# Side-chain swaps in a minibinder against a Rhodobacterales helix-turn-helix protein

Target, a helix-turn-helix domain-containing protein from Rhodobacterales: MIADDYRSEQCSLMSLKPDSLLPPDVWQAMRKEAVGHRLALLRRAIGKTPSEMADSLGIERTYWSRFEKGRQGLSDSVAALLTVRYGVTLDFIMLGKWDKLPLDLAEKMRALPPE

Starting binder: QPEELFYSLLEYALLRFLFNLQEFLEEGGGDTEEALRRAMRYFFRDLADIFRFFYRNFGIPPSRLFRFFRDFFRRR

Predicted complex (target, then binder):
Amino acid sequence: MIADDYRSEQCSLMSLKPDSLLPPDVWQAMRKEAVGHRLALLRRAIGKTPSEMADSLGIERTYWSRFEKGRQGLSDSVAALLTVRYGVTLDFIMLGKWDKLPLDLAEKMRALPPE
Amino acid sequence: QPEELFYSLLEYALLRFLFNLQEFLEEGGGDTEEALRRAMRYFFRDLADIFRFFYRNFGIPPSRLFRFFRDFFRRR
Repeated sequence: MIADDYRSEQCSLMSLKPDSLLPPDVWQAMRKEAVGHRLALLRRAIGKTPSEMADSLGIERTYWSRFEKGRQGLSDSVAALLTVRYGVTLDFIMLGKWDKLPLDLAEKMRALPPE
Repeated sequence: QPEELFYSLLEYALLRFLFNLQEFLEEGGGDTEEALRRAMRYFFRDLADIFRFFYRNFGIPPSRLFRFFRDFFRRR
């Protein structure tokens, strides 16, 4: 085994993730933790506690907190309900894109203090 | 605009399928058959959830949603 081949193999092994089927920025944005962070911004902008948010959506009270922490993936029905009820966009929720958000909602989220 | 919401949800279900497939390949050490089977199971669960949402919230029955589903693939 020549040294150049060994170094190439070592670099590949030091990559802890397999090659992405998605572009890296899309992959990172779709992680449950990233989605959860954006859900927390949305909830805070709406002005609800996690329990109040869950109640408003008709889901079990602990599920919203699990979504925010990245412990549970957001279902399509809850994502759709958020868009219908609060005007948030699917591409914000799933990909972190702000550009199609209603202006008032985007302004509220941008004005939030850091956690 | 139920039709446009349906197309958007379907697009994100397909992206989530790719995301899940990548995760399951990593977890299973490259066992592609098992990873694909798991990702497909979640995808069909996602589709069922979408269909139920449209029936419950817009009164659109599965037969009409099937036409949206078919049209999505023709347009793409």

All structures and binding outcomes here come from computer prediction, and none has been measured.

1. How would binding shift if the starting binder took on Glu26Asp and Asp46Ser? Prediction: it would probably strengthen. Binder Asp46 crowds the target's Asp76 with a like charge, whereas Ser46 hydrogen-bonds to it. On the binder's first helix, the shorter Asp26 leaves target Pro18 and only grazes Lys17. Trading repulsion for a hydrogen bond is the likelier explanation, though the swaps arrive together. This candidate becomes the incumbent, the design that later swaps build on and are compared with.

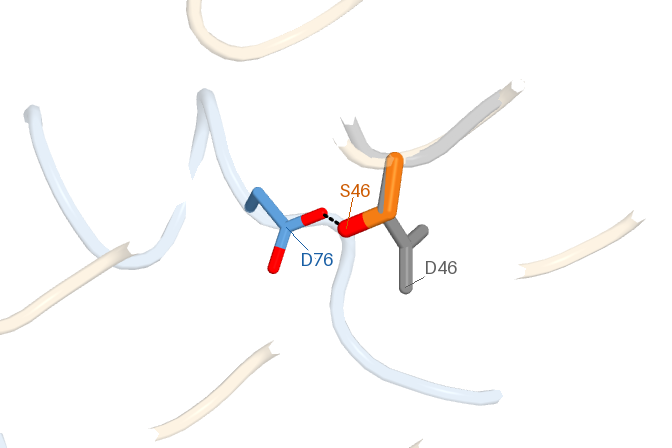
Asp46Ser beside target Asp76, with the old side chain in gray, the new one in orange and the target in blue. Only one of the repeated predictions is pictured each time, with dashes for its possible hydrogen bonds; some don't hold up in repeat predictions, and the text doesn't count them.

2. Do Leu9Arg, Tyr12Phe and Phe19Met together help or harm binding? Prediction: they harm it. Arg9 still lies against target Ala80 and Leu90, but brings a charge to that nonpolar patch. Phe12 lacks the hydroxyl that bonds to target Asp91, and Met19 gives up target Arg31. The binder's second helix also loses hydrogen bonds to target Asp76, so there are several possible causes.

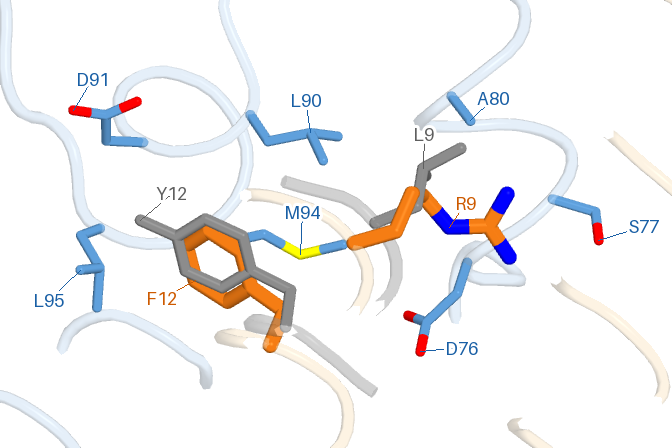
Tyr12Phe and Leu9Arg with target Ala80, Leu90, Asp91, Met94 and Leu95.

3. True or false: do Leu5Gln and Phe53Arg strengthen binding? Prediction: false; binding gets much weaker. The candidate cannot be placed reliably on the target, so its contacts are unknown. In the incumbent, Phe53 covers target Ser77, Ala80 and Leu81, while Leu5 skims Thr83, Val84 and Leu90. Polar replacements plausibly suit these largely nonpolar surfaces poorly.

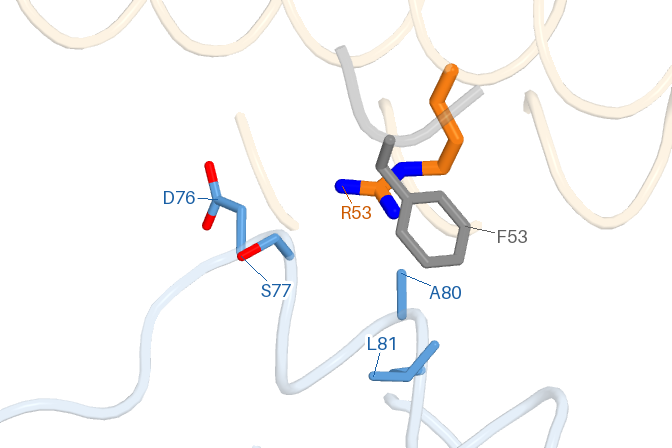
Phe53Arg with target Asp76, Ser77, Ala80 and Leu81.

4. Are Leu21Met and Phe53Ser tolerated without loss of affinity? Prediction: no, affinity is lost. The small Ser53 reaches target Ser77 but leaves Ala80 and Leu81 uncovered. Binder Met21 also has a looser hold on the target's own Leu21. Both swaps reduce nonpolar contact, which probably accounts for the decline.

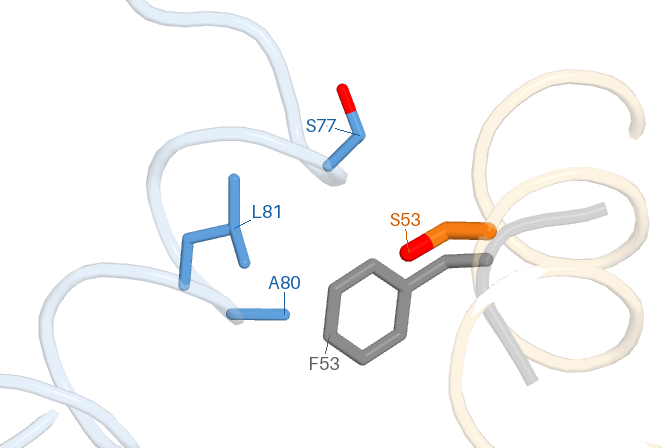
Phe53Ser with target Ser77, Ala80 and Leu81.

5. Does the combination of Arg16Trp, Asp26Gln and Ile50Arg improve binding, or is it a liability? Prediction: it is a serious liability. Trp16 touches target Met30 and Met94 but loses arginine's hydrogen bond to the Met30 backbone. Gln26 meets target Pro18, and Arg50 turns a packing contact with target Asp76 into a salt bridge. Meanwhile, binder Asp49 loses its bonds to the backbone of target Asp76 and Ser77. The new contacts seem a poor exchange for those hydrogen bonds.

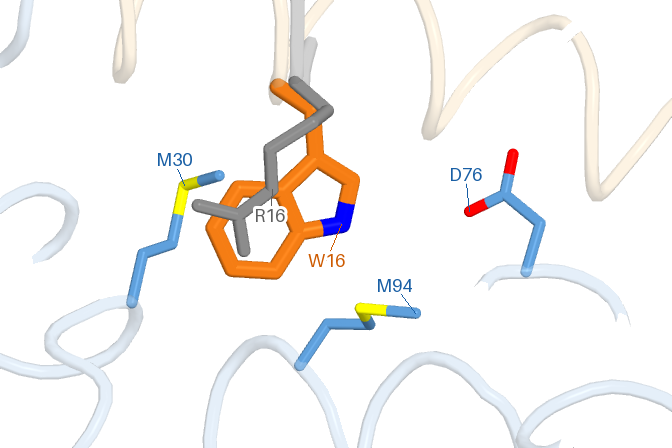
Arg16Trp with target Met30, Asp76 and Met94.

6. Would you agree that a candidate with Leu21Phe, Ser46Tyr and Asp49Tyr binds better than the incumbent? Prediction: disagree; it binds far worse. Phe21 keeps the contact with target Leu21. The tyrosines, however, merely lean on target Asp76 and Ser77, where the smaller residues make hydrogen bonds. Binder Ile50 loses target Asp76 and binder Phe53 loses Ser77, suggesting that the rings push the second helix out of position.

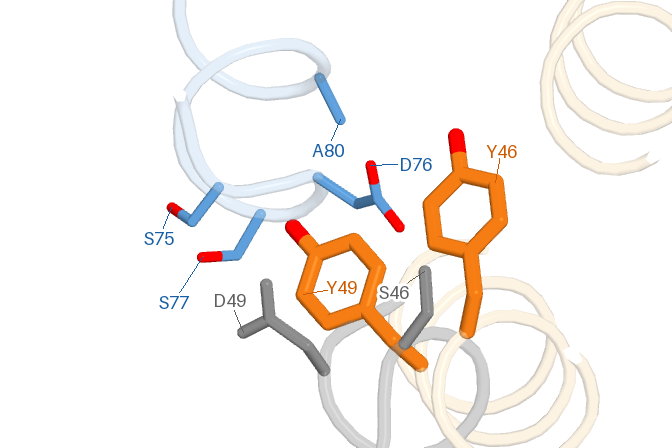
Asp49Tyr and Ser46Tyr with target Ser75, Asp76, Ser77 and Ala80.

7. What would happen to binding if the binder took on Leu9Lys and Leu21Asp? Prediction: it would likely weaken sharply. No dependable bound arrangement emerges. The incumbent's Leu9 rests on target Ala80 and Leu90, and its Leu21 rests on target Leu21. Shielding a charge from water is costly without a partner, so either swap could be responsible.

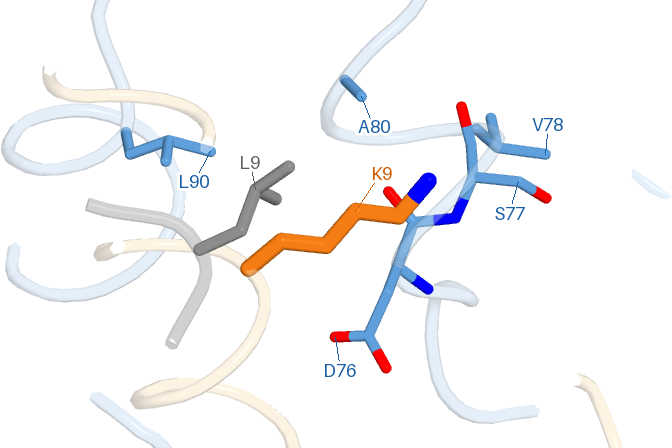
Leu9Lys, laid onto the incumbent's pose, with target Asp76, Ser77, Ala80 and Leu90.

8. Put plainly, do Leu9Tyr and Glu23Tyr help or harm? Prediction: they harm binding badly. Tyr9 keeps target Ala80 and Leu90 and adds hydrogen bonds to the backbone of Ala79 and Ala80. Tyr23 settles against target Trp27, which glutamate only brushes. Yet binder Asp49 loses its hydrogen bonds to target Asp76 and Ser77, so the added bulk may disturb the neighboring helix.

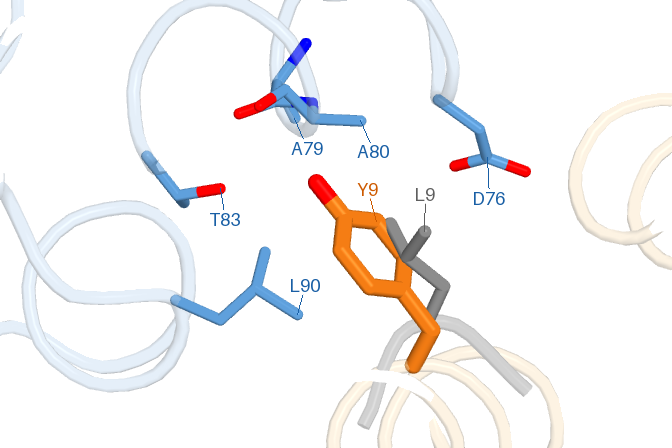
Leu9Tyr with target Ala79, Ala80, Thr83 and Leu90.

9. Is it true or false that Phe19Tyr, Asp49Pro and Asn57Glu strengthen binding? Prediction: false; binding weakens. Tyr19 retains target Leu22, Trp27 and Met30 but drops Arg31. Pro49 cannot make aspartate's hydrogen bonds and tends to distort a helix, and binder Ser46 loses its bond to target Asp76 as well. Glu57 replaces a faint contact with target Leu81 by a salt bridge to Arg85, apparently too little to compensate.

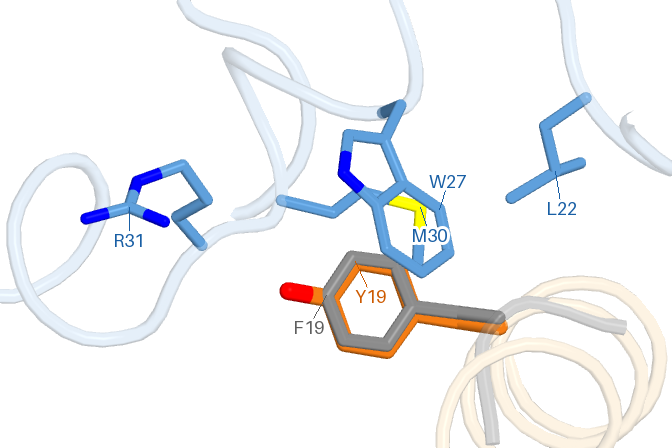
Phe19Tyr with target Leu22, Trp27, Met30 and Arg31.

10. Can the binder accept Asp26Glu and Asp49Glu without losing affinity? Prediction: yes, with affinity about unchanged. The longer Glu49 preserves the hydrogen bonds to target Asp76 and Ser77 and adds one to Ser75, though it remains near the negative charge of Asp76. Glu26 exchanges a glancing contact with target Lys17 for one with Trp27. The extra bond brings no evident net gain, and neither swap is carried forward from this candidate.

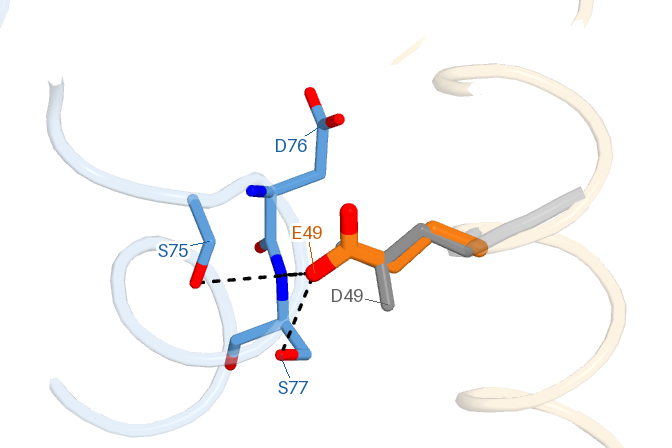
Asp49Glu with target Ser75, Asp76 and Ser77.

11. Are Leu5Ile, Arg16Val and Leu18Val an improvement or a liability? Prediction: a liability. Val16 cannot hydrogen-bond to the backbone of target Met30 and hardly reaches Met30 or Met94. Ile5 loses a faint contact with target Leu90, while Val18 adds target Leu21 to Leu22. Binder Asp49 also loses a bond to target Ser77. The missing bonds may explain the result, as may the weaker helix preference of these beta-branched residues.

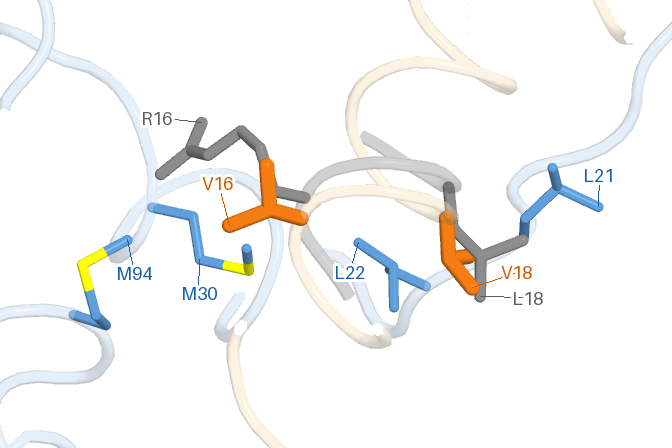
Leu18Val and Arg16Val with target Leu21, Leu22, Met30 and Met94.

12. Agree or disagree: do Gln22Tyr and Ser46Val make a better binder than the incumbent? Prediction: disagree; it binds much worse. Tyr22 spreads over target Leu16, Lys17, Leu21 and Trp27 but forfeits glutamine's hydrogen bond to the Leu21 backbone. Val46 sets a nonpolar group against target Asp76 where serine offers a hydroxyl, and binder Asp49 loses its bond to that residue's backbone. Broader contact again seems unable to replace well-placed hydrogen bonds.

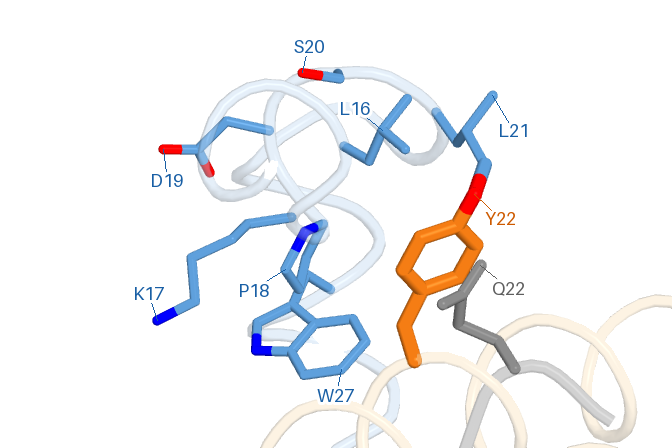
Gln22Tyr with target Leu16, Lys17, Leu21 and Trp27.

13. How would binding respond to Tyr12His and Asp49Arg? Prediction: it would probably not shift. His12 keeps the hydrogen bond to target Asp91 and the contacts with Leu90 and Met94, while binder Leu15 takes over target Leu95. Arg49 gives up aspartate's hydrogen bonds but replaces repulsion from target Asp76 with a salt bridge. Gains and losses may cancel, and the incumbent stays.

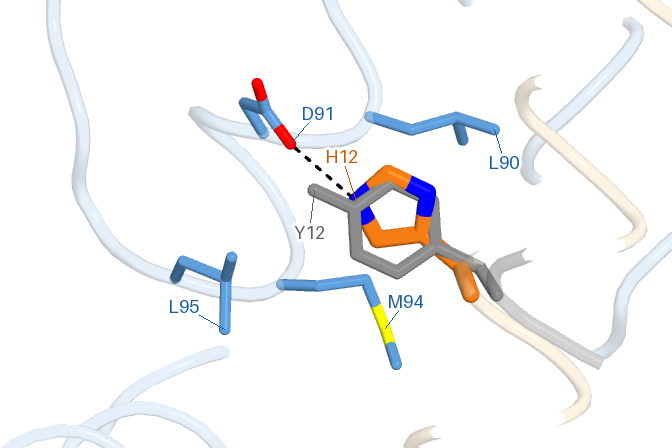
Tyr12His with target Leu90, Asp91, Met94 and Leu95.

14. Do Gln22Glu and Phe53His help or harm the binder's hold? Prediction: they harm it. Glu22 keeps the bond to the backbone of target Leu21 and adds one to Ser20. His53 touches target Ser77, Ala80 and Leu81, just as phenylalanine does. The contacts do not explain the decline, although histidine's more polar ring may be a poorer match for that patch.

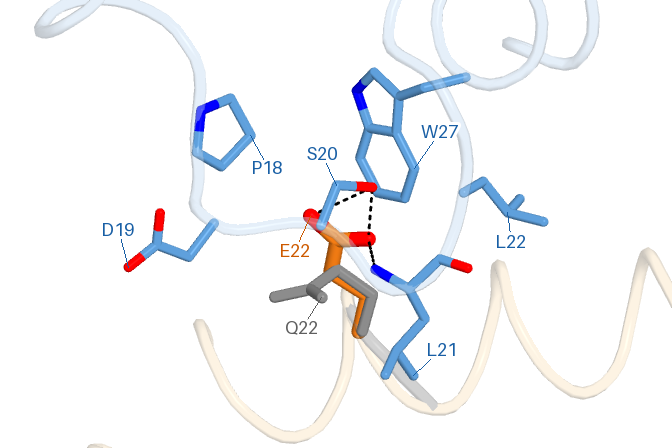
Gln22Glu with target Ser20, Leu21, Leu22 and Trp27.

15. True or false: is binding stronger with Leu9Phe, Arg16Met and Ser46Lys? Prediction: false; it is far weaker. Phe9 keeps target Ala80 and Leu90, and Lys46 forms a salt bridge with target Asp76. However, Met16 abandons target Met30 for Met94, binder Tyr12 loses target Leu95, and binder Asp49 loses its bonds to the target backbone. As in candidate 5, pairing with the charge of Asp76 does not appear to offset losses around it.

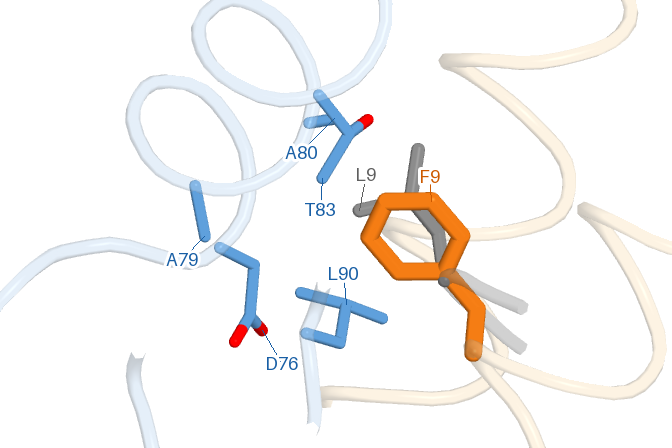
Leu9Phe with target Asp76, Ala80, Thr83 and Leu90.

16. Are Ser8Lys, Asp49Glu and Phe68Met tolerated without loss of affinity? Prediction: yes, and affinity even improves. Ser8 scarcely reaches target Leu90, whereas Lys8 lays its long chain against it and forms a salt bridge with Asp91. Glu49 extends the existing hydrogen bonds to target Ser75, and binder Leu5 closes on target Thr83. Position 68, on the third helix, has no lasting target contact with either residue. Glu49 brings no net gain in candidate 10, which points toward Lys8 without isolating it. All three swaps enter the new incumbent.

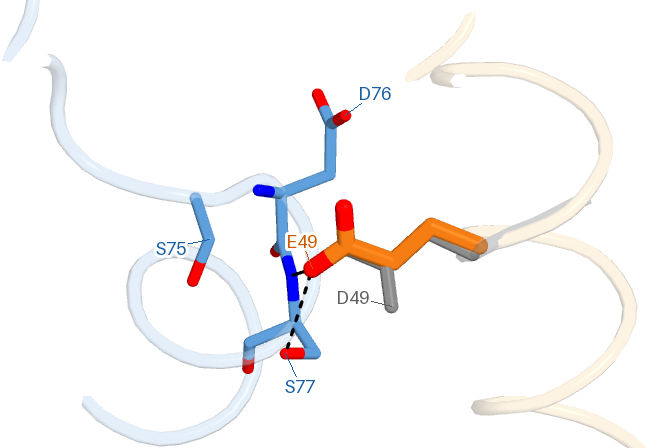
Asp49Glu with target Ser75, Asp76 and Ser77.

17. Do Arg16Ile and Phe53Glu improve binding, or are they a liability? Prediction: they are a major liability. Ile16 moves to target Met94 and loses the bond to the Met30 backbone. Glu53 keeps target Ser77 but lets go of Ala80 and Leu81. Binder Leu5, Leu9 and Glu49 lose contacts too, suggesting that the interface loosens well beyond the swapped sites.

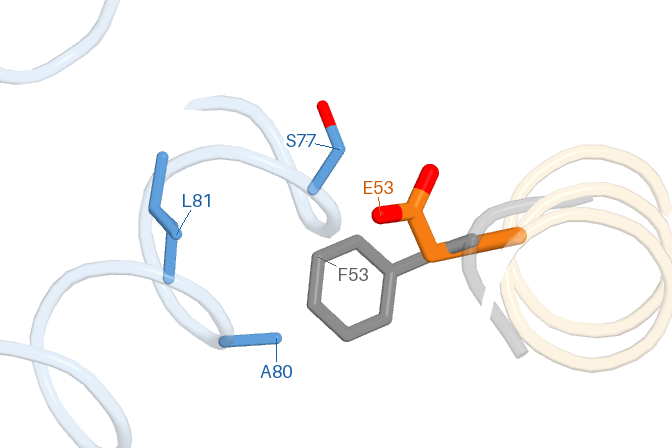
Phe53Glu with target Ser77, Ala80 and Leu81.

18. Would you agree that Glu23Lys and Phe66Arg give a better binder than the incumbent? Prediction: disagree; it is about equal. Glu23 only skims target Trp27, and Lys23 instead sits near the like charge of target Lys32. Position 66 makes no consistent target contact before or after. Both sites probably lie too far from the center of the interface to matter much, and the incumbent stays.

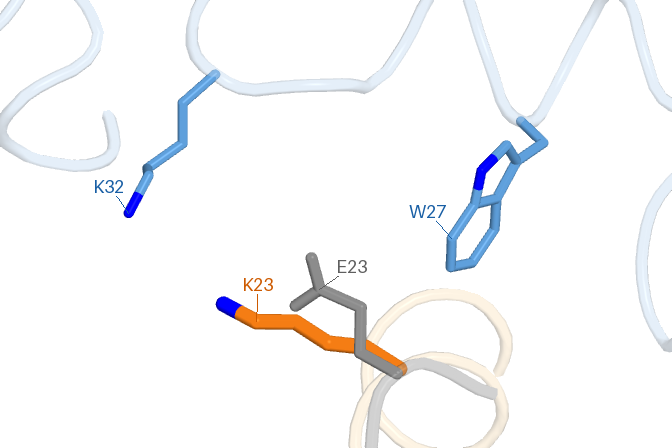
Glu23Lys with target Trp27 and Lys32.

19. How would binding shift with Leu18Ala, Glu23Arg and Phe53Tyr? Prediction: it would likely weaken. Ala18 still meets target Leu22, with less surface to offer, and Arg23 remains a marginal neighbor of target Trp27. Tyr53 keeps target Ser77 and Ala80 but loses Leu81. Binder Leu5 and Arg16 also pull back from target Thr83 and Met30, respectively. Thinner nonpolar packing is a plausible cause.

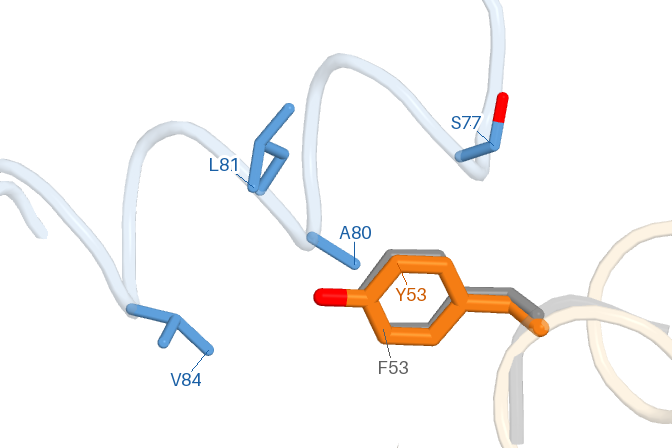
Phe53Tyr with target Ser77, Ala80, Leu81 and Val84.

Candidate 16 is the best design overall, carrying Ser8Lys, Glu26Asp, Asp46Ser, Asp49Glu and Phe68Met. It is predicted to bind far better than the starting binder, and its interface is modelled with confidence.

Final binder: QPEELFYKLLEYALLRFLFNLQEFLDEGGGDTEEALRRAMRYFFRSLAEIFRFFYRNFGIPPSRLFRMFRDFFRRR

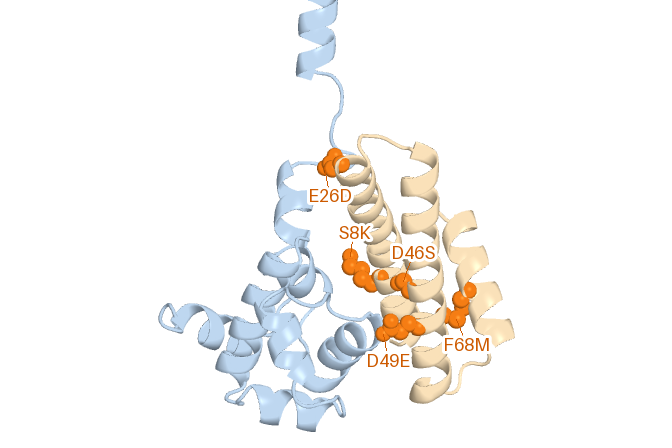
The final complex, with the target in pale blue, the binder in pale orange and side chains that differ from the start as orange spheres.

What does this target want from a binder? Every candidate combines swaps, so preferences at single positions are inferences. The predictions favor nonpolar side chains of the right size: binder Leu9 against target Ala80 and Leu90, Phe53 across Ser77, Ala80 and Leu81, and Phe19 among Leu22, Trp27, Met30 and Arg31. Every candidate that replaces one of these is predicted to bind worse, even when the replacement is aromatic. Binder Leu18 and Leu21 add cover for the target's Leu22 and Leu21.

Around that packing, the predictions favor specific polar partners. Binder Arg16 and Gln22 bond to the backbone of target Met30 and Leu21, respectively. Target Asp91 is served by binder Lys8 and by a hydrogen-bonding ring at position 12, tyrosine or perhaps histidine. Near target Ser75, Asp76 and Ser77, the favored arrangement is a small, neutral serine at binder position 46 and glutamate at 49, where aspartate and possibly arginine also work.

The predictions argue against charged residues on the nonpolar patches, rings at binder position 9, larger or nonpolar side chains at 46, and tyrosine or proline at 49. They also caution against adding a salt bridge or extra surface when existing hydrogen bonds and packing are lost in the exchange.